Side-chain changes in a nanobody against an MTTase N-terminal domain

The target is the MTTase N-terminal domain of tRNA-2-methylthio-N(6)-dimethylallyladenosine synthase from Christiangramia forsetii.

Target sequence: RKLFIESYGCAMNFSDSEIVASILSKEGFNTTQNLEEADLVLVNTCSIREKAEQTVRKRLEKYNAVKRINPGMKVGVLGCMAERLKDKFLEEEKIVDLVVGPDAYKDLPNLINEVEE

Starting nanobody, numbered sequentially along the chain: QVQLVESGGGLVQAGDSLRLACAASGITSDNYDMGWFRQAPGKEREYIARIDVRDGTTYYADSVKGRYTISRDNAKNTAYLQMNSLKPEDTANYYCAAIVLKERPGYTIIRTYWGQGTQVTVSS

The predicted pose of the binder on its target:
Amino acid sequence: RKLFIESYGCAMNFSDSEIVASILSKEGFNTTQNLEEADLVLVNTCSIREKAEQTVRKRLEKYNAVKRINPGMKVGVLGCMAERLKDKFLEEEKIVDLVVGPDAYKDLPNLINEVEE
Amino acid sequence: QVQLVESGGGLVQAGDSLRLACAASGITSDNYDMGWFRQAPGKEREYIARIDVRDGTTYYADSVKGRYTISRDNAKNTAYLQMNSLKPEDTANYYCAAIVLKERPGYTIIRTYWGQGTQVTVSS
């Protein structure tokens, strides 16, 4: 299974993405730099700034386009602000399958398996 | 199996009203919204409205605020979209959605089920 993961915001966010990639590597994911190959896309954001939110929303639009071609692809939003953005995901044609805060990153393998069922 | 069955679309004149219905079956959770989206030719799918089936709270996109009303009949498991003062710009394929949430401390799983769509055409 191929993982595409990207991070926006502070340096702490990039460190968390490395931890997440390590957790998922133990569960058989290999990272890819090509979004079209991904079985799982994770975007990590933990920013209070409007620009970071706008950037993530633009990335979600790109993921939506890829998901229309690859409907088995799953999309997750990670980070401490992810729960605050949840209502925005519900208001758009949404491709987000999973919203996960930092305290639940250890559960990601089980959560991803549940989403893929 | 989750099934969403839309009905009520058709051809109407500008200024008319139309009521869409979406009958839902097979949803085993009580934590979901029913919603309506539309897609006009050559445009992206656009959010219209949603209703939380547990408490009846409604939400509307700015583009339809004041003209559309979403409601629900719990006994029939059916959501309705009442569309008033229709304009040619409202011409679109209208999709019902069930947006099922599994909310837990630290995460939320979102599973969206779509209907097949019902066409609304508004002539001038």

Every structure and outcome here is a computed prediction, and none rests on a binding measurement.

1. The binder's Tyr107, in CDR3, rests against the target's Val100, Ala104 and Leu111. What does asparagine in place of Tyr107 do? The mutant comes out behind its parent, the starting design, in the prediction. Asparagine keeps Val100 and Leu111 but loses Ala104, and new contacts elsewhere do not compensate. This nonpolar patch probably prefers a large ring to a short amide.

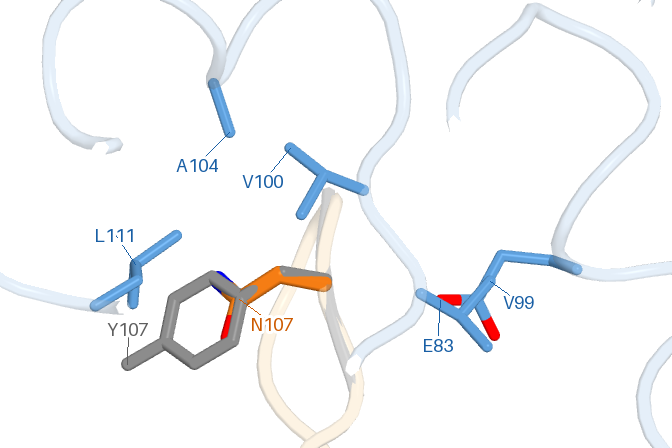
Asparagine (orange) in place of binder Tyr107 (gray), with target residues in blue, including Val100, Ala104 and Leu111. Dashes in these pictures mark polar contacts in a single prediction; only those that persist from model to model count as bonds in the text.

2. Ile110 of CDR3 touches the target's Leu90 and Asp97 and shares a backbone hydrogen bond with the latter. How does histidine in place of Ile110 fare? The predicted loss is large. The binder cannot be placed reliably, so its new contacts are unknown. A polar ring may fit poorly where the two backbones meet.

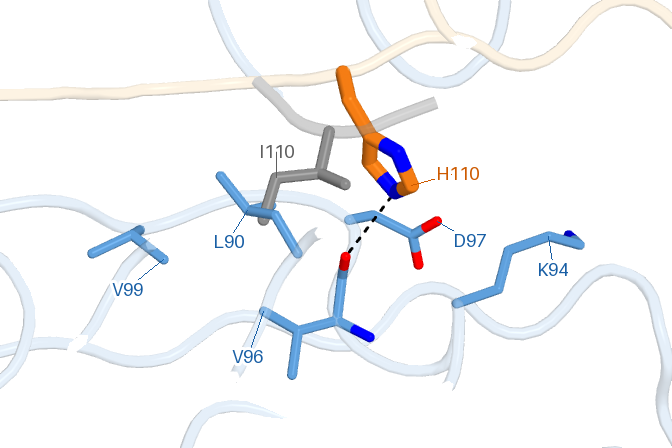
Histidine in place of binder Ile110, with target Leu90, Val96 and Asp97.

3. Thr108 of CDR3 hydrogen-bonds to the target's Glu83, leans on Lys86 and pairs with the backbone of Val99. What follows from valine in place of Thr108? The prediction is essentially unchanged, and the parent stays. Valine keeps the Lys86 and Val99 contacts, while Glu83 bonds instead to the backbone of binder Gly106 and Tyr107. The threonine hydroxyl therefore seems dispensable.

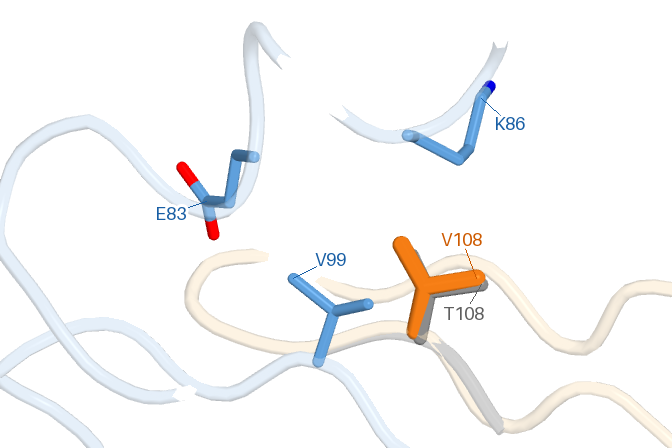
Valine in place of binder Thr108, with target Glu83, Lys86 and Val99.

4. What about valine in place of Arg50, a CDR2 residue lying against Leu90 on a target helix? This mutant is predicted to bind far worse. No dependable model of the complex emerges, so contacts cannot explain the result, though valine may lack the reach or charge needed here.

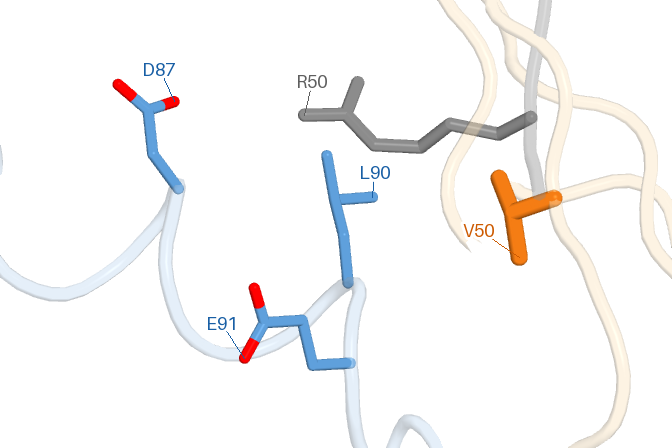
Valine in place of binder Arg50, with target Asp87, Leu90 and Glu91.

5. Lys102 of CDR3 lies against the target's Glu114 and forms a salt bridge with it. How does phenylalanine in place of Lys102 compare? It comes out behind in the prediction. The ring finds no lasting contact with the target, probably because it offers the carboxylate neither a charge nor a hydrogen bond.

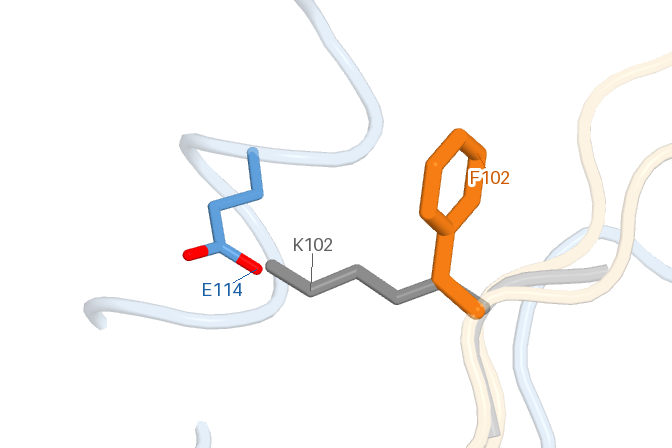
Phenylalanine in place of binder Lys102, with target Glu114.

6. What happens with tyrosine in place of Arg50, the CDR2 neighbor of the target's Leu90? The result is a large predicted loss. The binder's position is too uncertain to read contacts from, but bulk and a hydroxyl apparently cannot stand in for arginine.

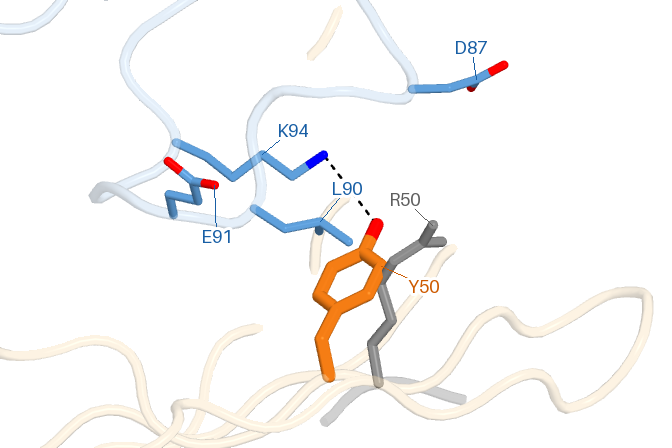
Tyrosine in place of binder Arg50, with target Asp87, Leu90, Glu91 and Lys94.

7. The binder's Thr108 meets the target's Glu83, Lys86 and Val99. What does phenylalanine in place of Thr108 bring? It brings a predicted gain, and this mutant becomes the parent. The backbone bond to Val99 survives, and the ring settles among target Glu83, Lys86, Phe89 and Val99, probably filling space that threonine and valine leave open. Among the shifts elsewhere, binder Arg50 gains a salt bridge to target Asp87 and a contact with Glu91.

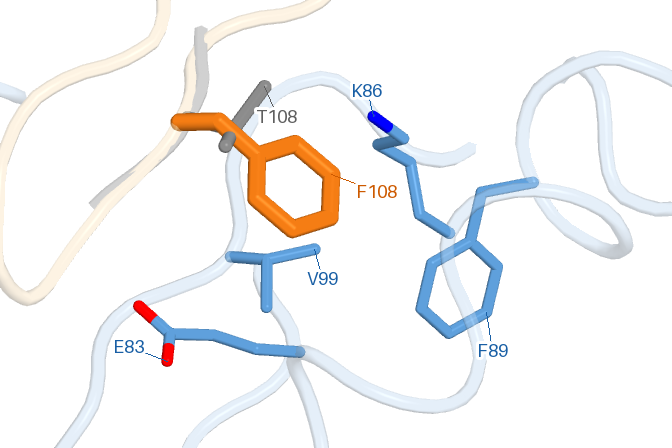
Phenylalanine in place of binder Thr108, with target Glu83, Lys86, Phe89 and Val99.

8. Asp33 of CDR1 only grazes the target's Leu90. How does histidine in place of Asp33 turn out? The mutant comes out ahead in the prediction and becomes the parent, carrying both His33 and Phe108. Histidine sits against Leu90, and its flat ring is likely a better neighbor for leucine than a charged carboxylate is.

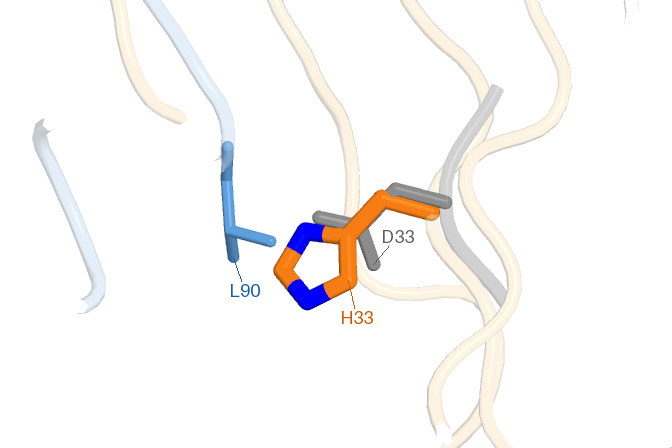
Histidine in place of binder Asp33, with target Leu90.

9. The binder's Arg50 now touches the target's Leu90 and Glu91 and forms salt bridges with Asp87 and Glu91. What is the effect of tryptophan in place of Arg50? Predicted binding is much worse. Tryptophan touches target Lys94 instead, and binder His33, Tyr47 and Phe108 each lose a contact. The bulky, neutral ring cannot form the salt bridges and may also unsettle its surroundings.

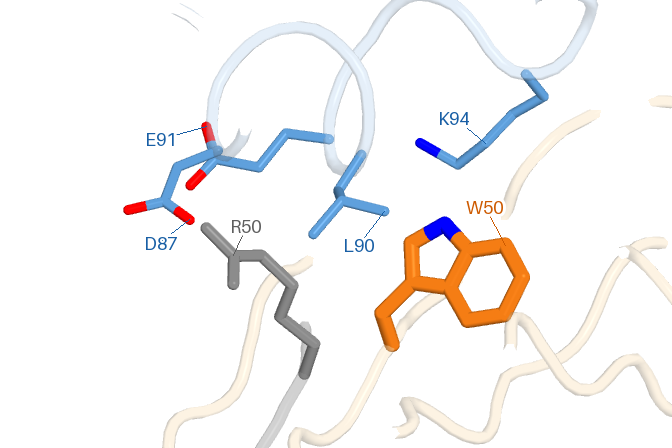
Tryptophan in place of binder Arg50, with target Asp87, Leu90, Glu91 and Lys94.

10. Phe108 of CDR3 nestles among the target's Glu83, Lys86, Phe89 and Val99. Where does glutamate in place of Phe108 leave the design? It falls far behind the parent in the prediction. Glutamate keeps the backbone bond and forms a salt bridge with Lys86, but gives up the rest of the ring's packing. Binder His33 and Ile110 also part from target Leu90. An ion pair seems poor compensation for putting a charge in a partly nonpolar site near the acidic Glu83.

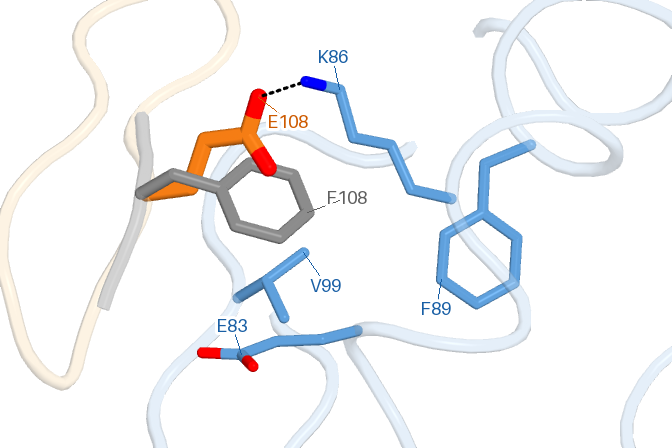
Glutamate in place of binder Phe108, with target Glu83, Lys86, Phe89 and Val99.

11. What comes of arginine in place of Lys102, the binder's salt-bridge partner for target Glu114? The mutant is about level with the parent in the prediction, and lysine stays. Arginine reproduces both the packing and the salt bridge, suggesting that either positive side chain serves.

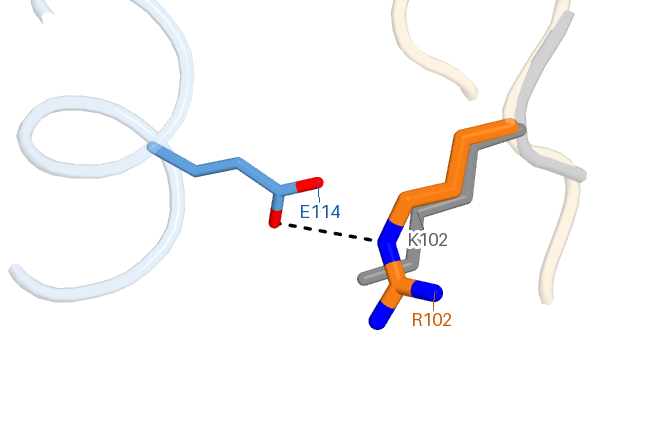
Arginine in place of binder Lys102, with target Glu114.

12. His33 of CDR1 rests on the target's Leu90. How does isoleucine in place of His33 perform? A large predicted loss follows. Isoleucine hardly reaches Leu90, and binder Arg50 loses both its own Leu90 contact and its salt bridge to target Asp87. Shape may matter more than hydrophobicity here, with the branched side chain disturbing the nearby arginine.

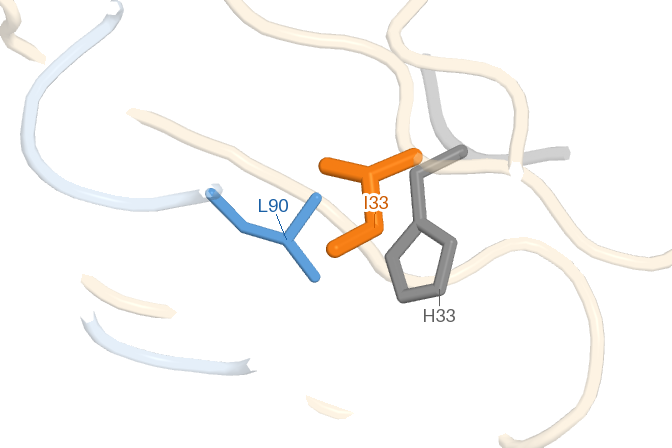
Isoleucine in place of binder His33, with target Leu90.

13. Arg50 of CDR2 spans the target's Asp87, Leu90 and Glu91. What does lysine in place of Arg50 do? The mutant is predicted to bind far worse. Lysine still touches Leu90 and Glu91 but forms neither salt bridge, and binder His33 and Ile99 come away from Leu90. Positive charge alone appears insufficient; arginine's broad guanidinium group is probably what engages both acids.

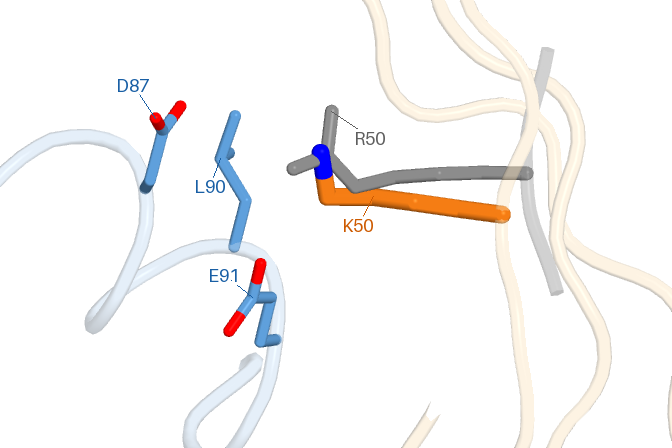
Lysine in place of binder Arg50, with target Asp87, Leu90 and Glu91.

14. The binder's Tyr107 covers the target's Val100, Ala104 and Leu111. How does leucine in place of Tyr107 compare? The prediction puts it behind the parent. Leucine holds Ala104 and Leu111 but misses Val100, and other CDR3 packing is lost too. Taken with the asparagine mutant, this suggests that covering the patch takes the breadth of a ring.

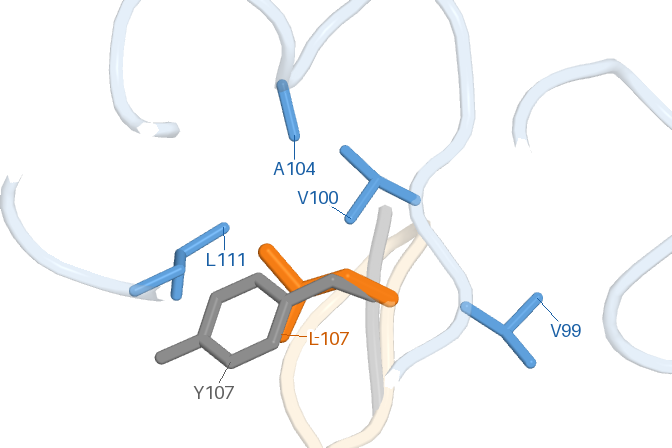
Leucine in place of binder Tyr107, with target Val100, Ala104 and Leu111.

15. Lys102 of CDR3 pairs its charge with the target's Glu114. What happens with asparagine in place of Lys102? Predicted binding barely moves, and the parent is kept. Asparagine makes a hydrogen bond to Glu114 where lysine makes a salt bridge. Since lysine, arginine and asparagine all serve and phenylalanine falls behind, a polar contact seems to be enough.

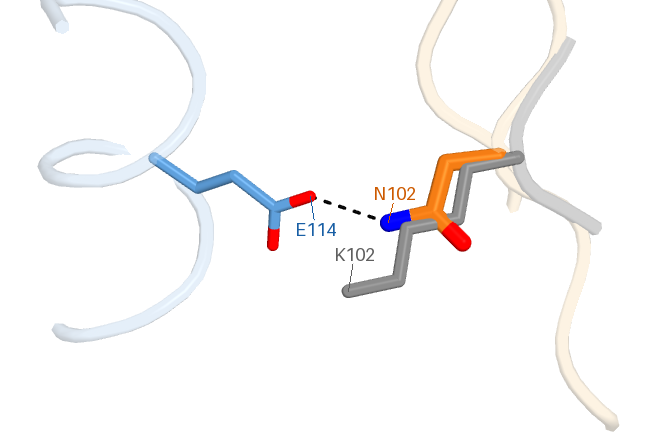
Asparagine in place of binder Lys102, with target Glu114.

16. Ile99 of CDR3 sits against the target's Leu90. What results from glutamate in place of Ile99? The change gives a predicted loss. Glutamate still touches Leu90 and adds a salt bridge to target Lys94, while binder Ile109 loses contact with target Leu98. The cost of holding a charge beside leucine probably outweighs the new ion pair.

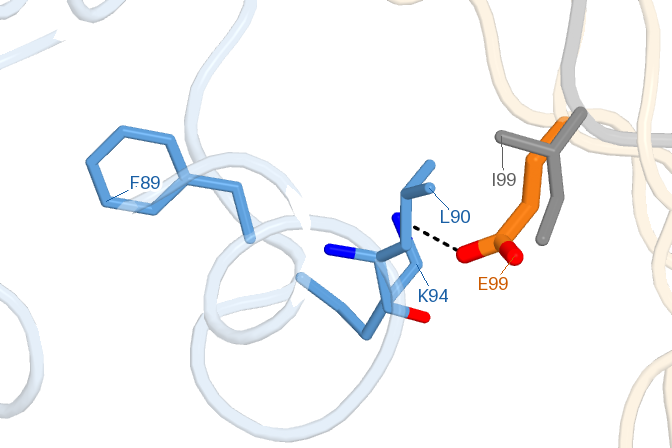
Glutamate in place of binder Ile99, with target Phe89, Leu90 and Lys94.

The best design is the eighth mutant, with histidine in place of Asp33 and phenylalanine in place of Thr108. It is predicted to bind far better than the starting nanobody, and its interface is modelled with confidence.

Final sequence: QVQLVESGGGLVQAGDSLRLACAASGITSDNYHMGWFRQAPGKEREYIARIDVRDGTTYYADSVKGRYTISRDNAKNTAYLQMNSLKPEDTANYYCAAIVLKERPGYFIIRTYWGQGTQVTVSS

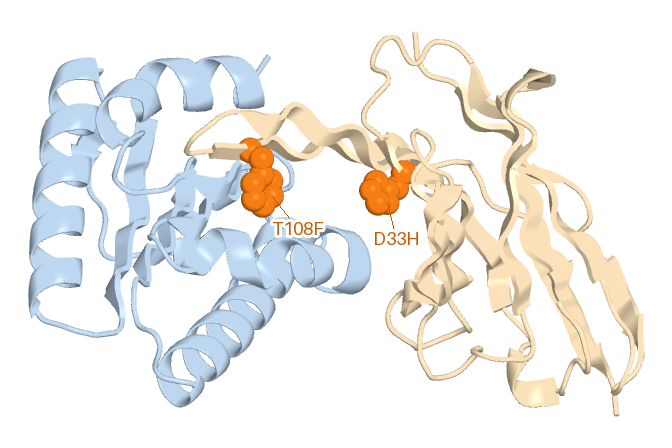
The final complex, with the target pale blue, the binder pale orange and the changed side chains, His33 and Phe108, as orange spheres.

The predictions favor a binder whose CDR3 backbone, at Gly106, Phe108 and Ile110, pairs with the target's Gly101, Val99 and Asp97, respectively. Along that stretch they favor aromatic rings at binder positions 107 and 108, to cover nonpolar surface, and isoleucine over histidine at 110. Against the target helix bearing Asp87, Leu90 and Glu91, they favor arginine at binder position 50 to bridge the acids, with His33 and the nonpolar Ile99 flanking the leucine. Binder position 102 is more tolerant, provided it offers target Glu114 a salt bridge or hydrogen bond.

On the binder, the predictions argue against replacing Arg50, even with lysine, and against smaller side chains at 107, isoleucine at 33 and phenylalanine at 102. They also disfavor glutamate at 99 or 108, even though each makes a new salt bridge.